The starting design was a 77-residue minibinder modelled against a flagellar hook-length control protein-like C-terminal domain-containing protein from Piscirickettsiaceae.

Target sequence, possibly a single domain of that protein: MPSSIQQIQASFDPIEDRILLRLHTGDQSLQAWLTRRYTQLLIPALQGQHPKTGAPLLPAKQHAMAQMSSQKMQQEGNFDSPYQEPETVEKPLGEVPILLAKMTFKDLEGDNPQIVLEPDQGKGIALSYRPELTGALSKILQQAILKADWQLVLDPILQLPEQVTLQ

Starting binder sequence: QKVYIVNKERSPDGVYELTEYLIEDDGRTRYVKVHEMRLTFALEIYNAEEDLEERRRKGEKTRILTIDLDGPDTVTN

The two are predicted to dock like this:
Amino acid sequence: MPSSIQQIQASFDPIEDRILLRLHTGDQSLQAWLTRRYTQLLIPALQGQHPKTGAPLLPAKQHAMAQMSSQKMQQEGNFDSPYQEPETVEKPLGEVPILLAKMTFKDLEGDNPQIVLEPDQGKGIALSYRPELTGALSKILQQAILKADWQLVLDPILQLPEQVTLQ
Amino acid sequence: QKVYIVNKERSPDGVYELTEYLIEDDGRTRYVKVHEMRLTFALEIYNAEEDLEERRRKGEKTRILTIDLDGPDTVTN
């Protein structure tokens, strides 16, 4: 099932002391604020770990598949044109970025697991909880926080479970 | 509001791009660093109340785990 090329953008706002996350899908733009505390929890979650206990949320096999997909995506990017937000872009979550406060995991044991980024009240953003997407999102967030000077305590990415099962 | 691109860098592995903007707005000037990746992914707008109603209507019992910033984890069926 081919999908259109989409964009993920992250920028640190030093006045709000937050990361602005923008997700663009064709003619739609979704915007969310990430606080330091939310980011501290989200990055381990994007790496497949429960952010409070460290327990794995996804089978280790899915991490290996994402690594192969990341190499392919590298060759297909188009960065020759600067991004500019079109005036006709729909903003289904509104003009004000939603302030993320919780995350929800759905169907972790099924074929289509999802991670949902949610404000305290109201609509959220459901994303495919697959290492290809979560790995990319984790990388861009970690790049953005380099300028934030937040000094987050982040666990290393562990791929050991799929490698440890070598017989 | 006037927006200028003052720097653009692509990572050596080609995975992401950094664009630095200078923004002039009402006598103020600020720099904004935008980190970007372009990839294919699926997303949707999620409404917890509508999702629960749909699952109840279909008779589905799916374990849903919610992690709050400082609160206890919740599990909803």
């Amino acid at each position: 099932m081919p999908s259109s090329i989409q964009q993920i953008q992250a920028s640190f706002d030093p006045i709000e002391d937050r990361i602005l996350l923008r997700l663009h899908t064709g003619d739609q733009s979704l915007q969310a604020w990430l606080t330091r505390r939310y980011t501290q929890l989200l990055i381990p979650a994007l790496q497949g770990q429960h952010p409070k206990t460290g327990a794995p949320l996804l089978p280790a096999k899915q991490h290996a598949m994402a690594q192969m997909s990341s190499q392919k995506m590298q060759q297909e990017g188009n960065f020759d044109s600067p991004y500019q937000e079109p005036e006709t872009v729909e903003k289904p979550l509104g003009e004000v970025p939603i302030l993320l406060a919780k995350m929800t995991f759905k169907d972790l044991e099924g074929d289509n697991p999802q991670i949902v980024l949610e404000p305290d009240q109201g609509k959220g953003i459901a994303l495919s909880y697959r290492p290809e997407l979560t790995g990319a999102l984790s990388k861009i967030l970690q790049q953005a926080i380099l300028k934030a000077d937040w000094q987050l305590v982040l666990d290393p990415i562990l791929q050991l479970p799929e490698q440890v099962t070598l017989q | 509001q006037k927006v200028y691109i003052v720097n653009k860098e692509r990572s050596p592995d080609g995975v992401y791009e950094l664009t630095e903007y200078l923004i002039e707005d009402d006598g103020r000037t600020r720099y904004v660093k935008v980190h970007e990746m372009r990839l294919t992914f699926a997303l949707e707008i999620y409404n917890a109340e509508e999702d629960l109603e749909e699952r109840r209507r279909k008779g589905e019992k799916t374990r849903i785990l919610t992690i709050d910033l400082d609160g206890p984890d919740t599990v909803t069926n």

The binder paired backbone to backbone with three target strands. Its strand 3 ran along target I8 and A10, strand 4 along target G124 and A126, and strand 5 along target M103 and F105, while Y16, H35 and M37 lay against the target helix carrying K139, I140 and Q143. Residues below belong to the binder unless marked as the target's. All structures and effects on binding are a prediction model's estimates, presumably reasonable but never measured.

The mutant V34->I, L39->K ranked higher than the start and became the working design. I34, in strand 3, kept valine's contact with target Q9 and also reached target Q7 and Y83. Loop residue 39 gave up a backbone bond to target Q6 and packing against target I8 and L133 for a salt bridge with target E132. The binder also shifted on the target, and the gain could not be assigned to either mutation alone.

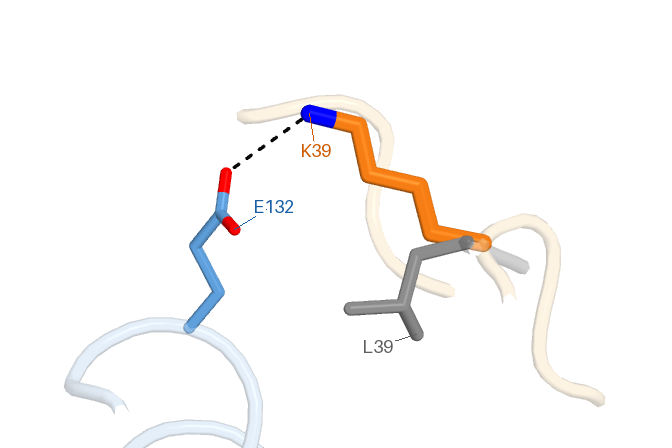
L39->K beside target E132, with the old binder laid onto the new pose; the old side chain is gray, the new one orange and target residues blue. Each close-up shows one of several predicted models, with close polar atoms joined by dashes; the description keeps to bonds found in a majority of the models.

K33->E, in strand 3, improved predicted binding and was carried forward. The lysine had only grazed the target, whereas E33 formed a backbone hydrogen bond with target A10 and rested against target I140 and Q143. Salt bridges appeared from E9 to target K139 and from E20 to target K147, although one from D70 to target R37 was lost. Reversing the charge probably made this face of the binder a better match for the lysines of the target helix.

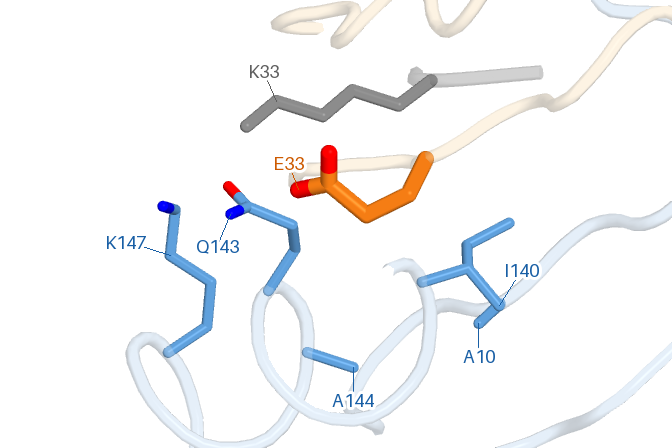
K33->E with target A10, I140, Q143, A144 and K147.

With P12->A, the design ranked far lower. The loop proline had lain against target S69 and S70, but alanine made no stable contact. The pose moved, and K8 lost its backbone bond to target M73. The rigid ring may have held the loop in a shape that suited this stretch of the target.

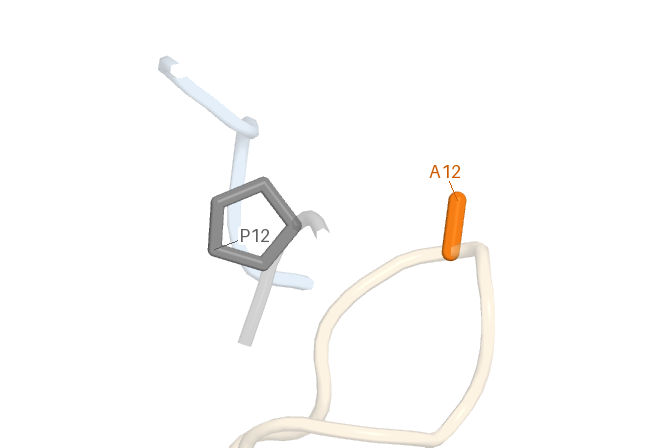
P12->A, with the old binder laid onto the new pose and no target residue near enough to draw.

The mutant L43->F, Y46->G was predicted to bind worse. L43, in a loop, had sat among the hydrophobic target residues I5, L23, L30, I125 and L127; of these, phenylalanine retained only I5 and L30. In strand 4, G46 preserved the backbone bond to target G124 but lost the tyrosine's packing against target K106, V116 and E118. A poorly fitting ring at 43, a missing ring at 46, or both could account for the decline.

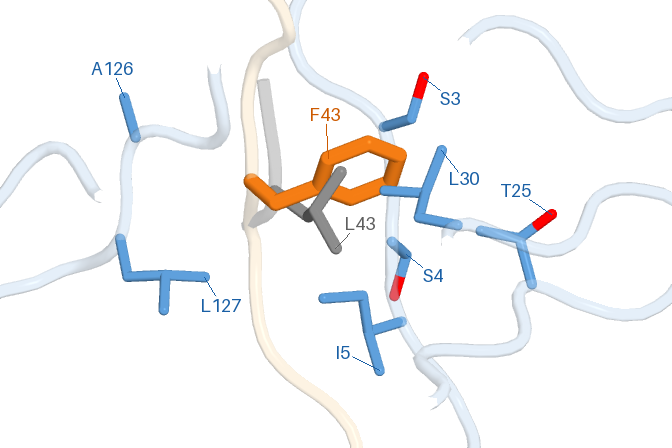
L43->F among target S3, I5, T25, L30 and L127.

Combining P12->S with D73->S greatly reduced predicted binding. Neither loop serine held on to the target, so the contacts of P12 with target S69 and S70 and the hydrogen bond from D73 to target H50 disappeared. As with alanine at 12, the pose moved and K8 parted from target M73, suggesting that removal of the proline was sufficient.

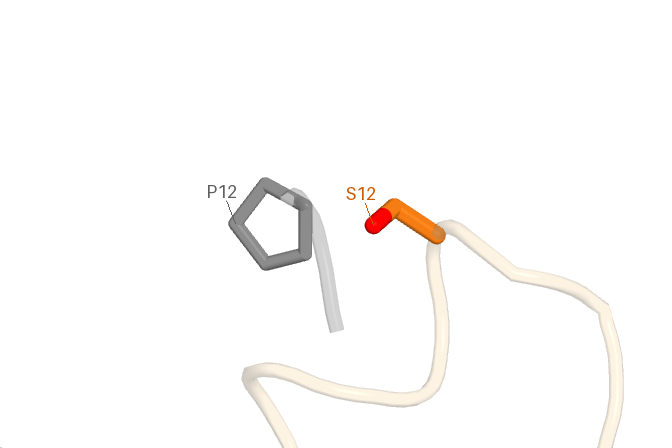
P12->S, with the old binder overlaid on the new pose and no target residue within drawing range.

The double reversion E33->K, I34->V ranked lower. V34 touched the same target residues as isoleucine, but K33 lost the backbone bond to target A10 and the contact with target I140. The salt bridges to target K139 and K147 that had arrived with E33 vanished too. Together with the earlier single mutant, this pointed to position 33 as the main cause.

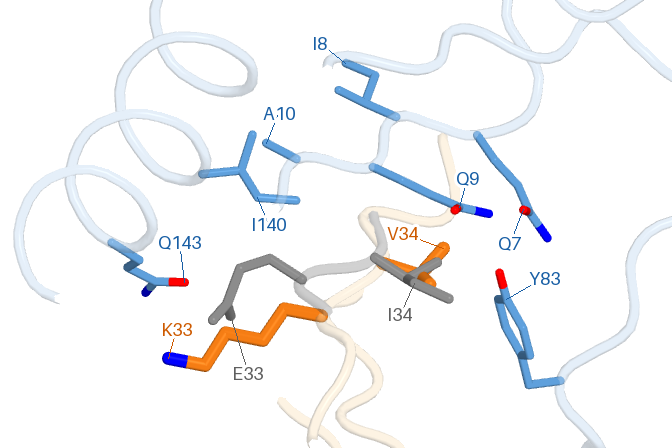
E33->K and I34->V with target Q7, Q9, A10, Y83, I140 and Q143.

The mutant V15->K, I45->F was predicted to bind far worse and could not be placed reliably on the target. In the working design, loop residue V15 touched target E132, and I45 in strand 4 fitted against target L30, L93 and K123. An aromatic ring may have been too bulky there, but without a dependable structure or single mutants the cause remained open.

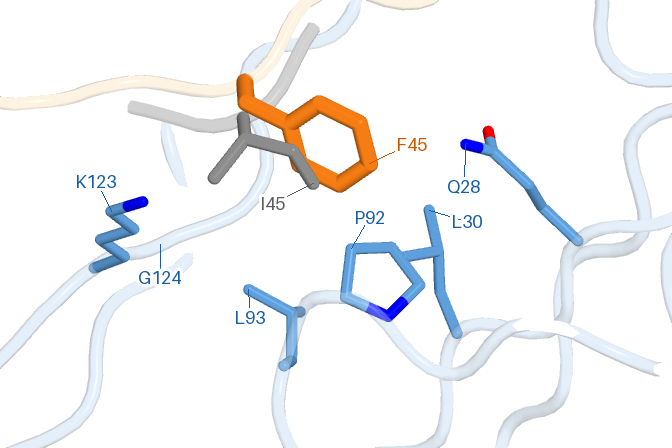
I45->F with target L30, P92, L93 and K123.

Introducing N7->K, V32->I and H35->L improved predicted binding, and this mutant became the working design. In strand 1, K7 formed a hydrogen bond with target Q143, where asparagine had made only glancing contacts elsewhere. In strand 3, I32 added target Q9 and S11 to its contact with target Y83. L35 gave up histidine's hydrogen bond to the backbone of target A136 and nestled among target I8, A136 and I140, a nonpolar patch that plausibly suited leucine. K8 and R10 also paired with the backbone of target E76 and Q74. The individual contributions were not separated.

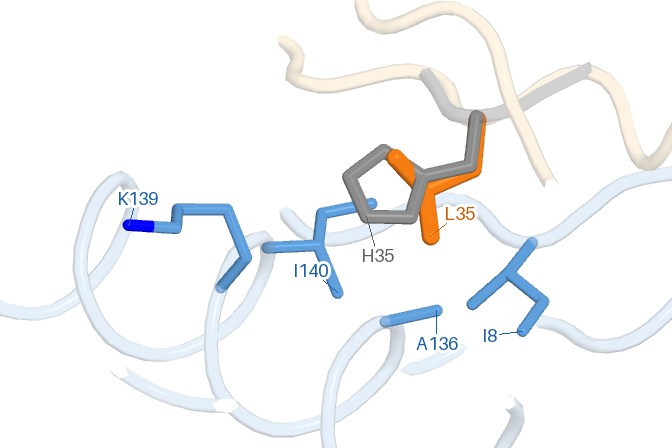
H35->L with target I8, A136, K139 and I140.

The pair A42->P, N47->D ranked far lower. Both loop positions had made little contact; P42 remained peripheral, and D47 now touched target K123. The binder nevertheless shifted, losing the bonds from K7 to target Q143 and from K8 to target E76. Local contacts did not explain the drop, although proline may have distorted the loop leading into strand 4.

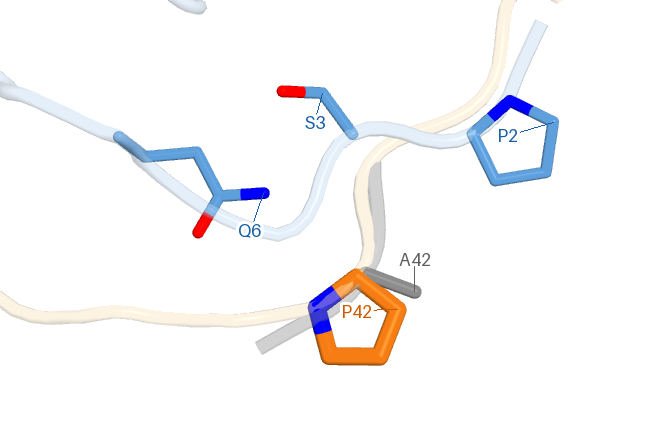
A42->P near target P2, S3 and Q6.

E20->L, in strand 2, sharply reduced predicted binding and left no trustworthy pose. The glutamate had formed a salt bridge with target K147, which leucine cannot do. Negative charge therefore seemed important here, although earlier designs had docked without that bridge, so its loss may not explain the whole effect.

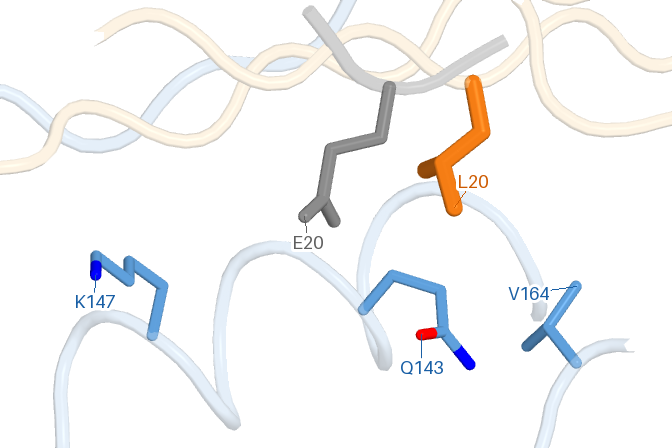
E20->L with target Q143, K147 and V164.

The mutant M37->L, A42->P ranked far lower, and its placement was uncertain. M37, in strand 3, had paired with the backbone of target Q6 and lain against target I5, while A42 only skirted the target. The recurrence of P42 in a large decline cast suspicion on it, but no new contacts could be assessed.

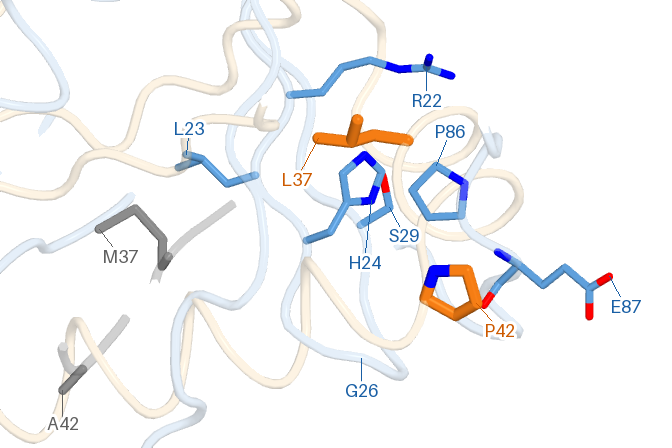
M37->L and A42->P, with the mutant laid onto the earlier design's pose, near target R22, L23, H24, P86 and E87.

D51->F, in helix 1, left predicted binding essentially unchanged and was not adopted. A salt bridge with target K106 gave way to packing against the same lysine, whose long side chain can accommodate either kind of partner. R63 gained a backbone bond to target D107 while K8 and R10 lost theirs to the target, and these changes may have offset one another.

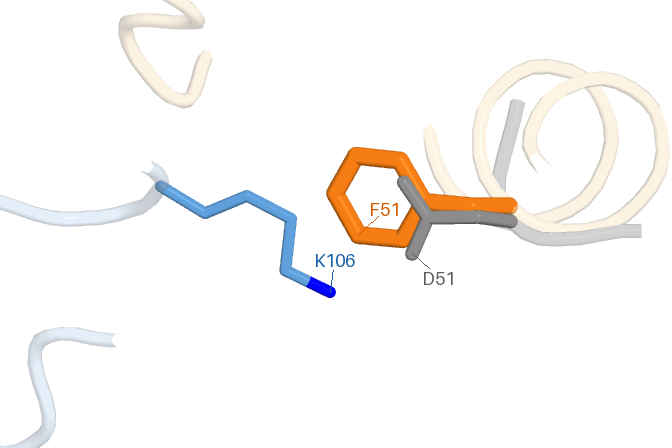
D51->F beside target K106.

With L35->Y, the design was predicted to bind worse. Tyrosine kept the backbone pairing with target I8 but no longer packed against it, instead reaching target K139 and hydrogen bonding to the backbone of target I140. Y16 lost its own contact with target K139. Like histidine before it, this polar ring seemed a poorer fit than leucine for the space between the target's strand and helix.

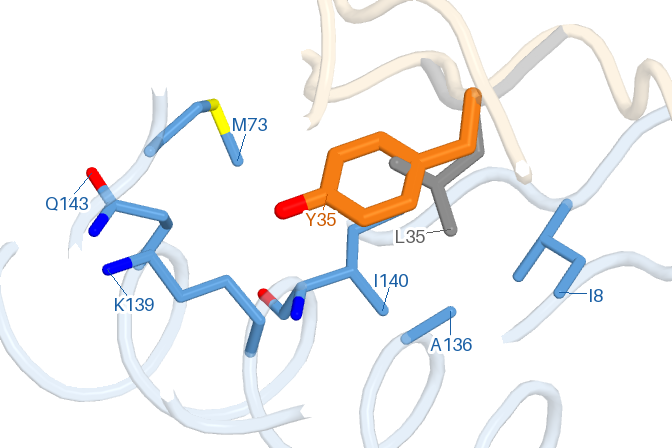
L35->Y with target I8, M73, A136, K139, I140 and Q143.

The loop mutant T62->K ranked about the same, so the working design was retained. Threonine had hydrogen bonded to target D107, whereas lysine made no lasting contact despite its complementary charge. That hydrogen bond appeared dispensable, or was balanced by a new salt bridge from E9 to target K139.

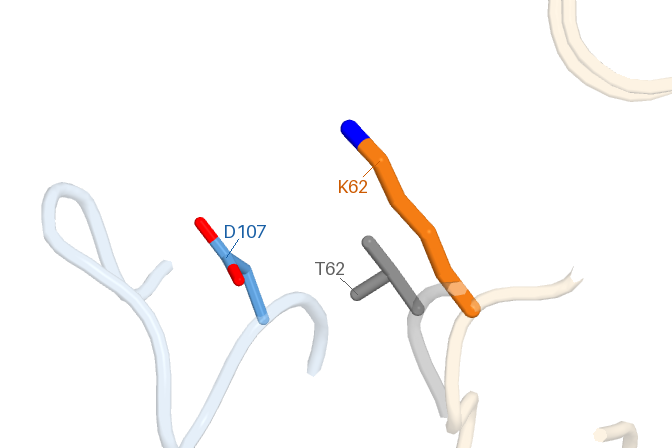
T62->K beside target D107.

Together, A42->P, A48->P and T62->K greatly reduced predicted binding. P48, in helix 1, gained a contact with target G122, while P42 and K62 only brushed the target. The pose moved, again breaking the bonds from K7 to target Q143 and from K8 to target E76. Because T62->K alone had been neutral, the prolines were the likelier cause, particularly the recurring P42, though neither was tested alone.

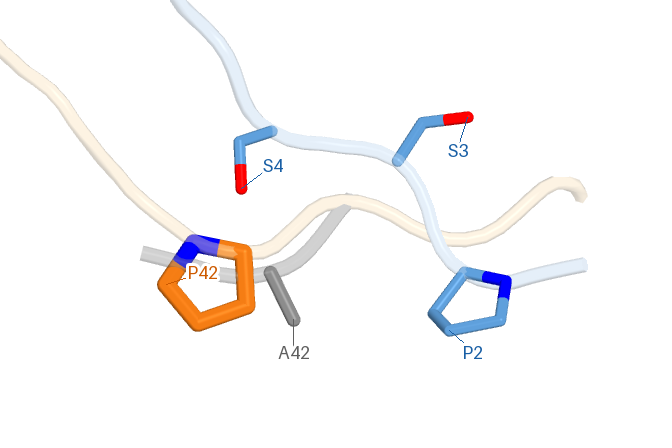
A42->P near target P2, S3 and S4.

For I5->P, M37->L and T40->P, predicted binding was roughly unchanged, and the mutations were not kept. P5, in strand 1, still lay against target F79, L37 retained the backbone bond to target Q6 and the contact with target I5, and loop residue 40 stayed at the fringe near target S4. The tolerance of L37 here further implicated P42 in the earlier double mutant.

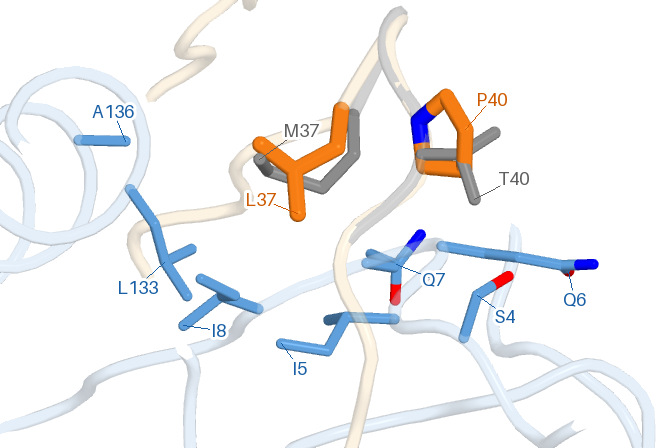
M37->L and T40->P with target S4, I5, Q6, I8, L133 and A136.

The best design overall carried N7->K, V32->I, K33->E, V34->I, H35->L and L39->K. It ranked far higher than the start, and its interface was predicted with confidence.

Final binder sequence: QKVYIVKKERSPDGVYELTEYLIEDDGRTRYIEILEMRKTFALEIYNAEEDLEERRRKGEKTRILTIDLDGPDTVTN

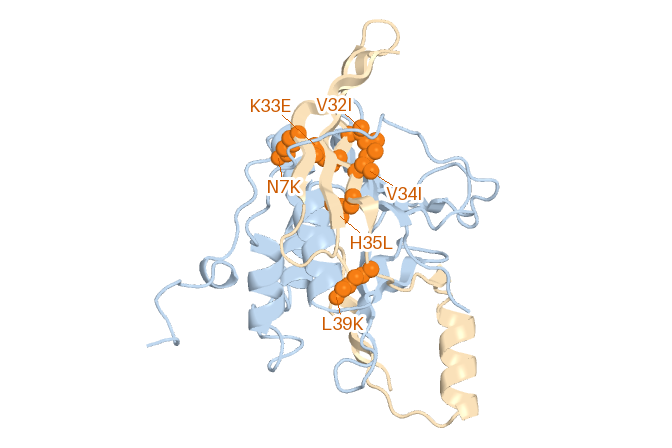
The final complex, with the target pale blue, the binder pale orange and side chains that differ from the start as orange spheres.

Overall, the predictions favored a binder that paired with three target strands: positions 33, 35 and 37 with target A10, I8 and Q6; 44 and 46 with target A126 and G124; and 65, 67 and 69 with target F105, M103 and A101. Near the target helix, they preferred glutamate at 20 and 33 and an aliphatic residue such as leucine at 35, and they favored proline in the loop at 12. Support for isoleucine at 32 and 34 against target Q9 and Y83, for K7 and K39, and for the hydrophobic packing of L43, I45 and Y46 came only from combined mutations, and K39 had no steady contact in the final model. Positions 51 and 62 tolerated the substitutions tried, as did 5, 37 and 40 together. The predictions argued against replacing P12 or E20, against lysine at 33 and against tyrosine at 35. Less certainly, they also disfavored proline at 42, lysine at 15, phenylalanine at 43 or 45, and glycine at 46.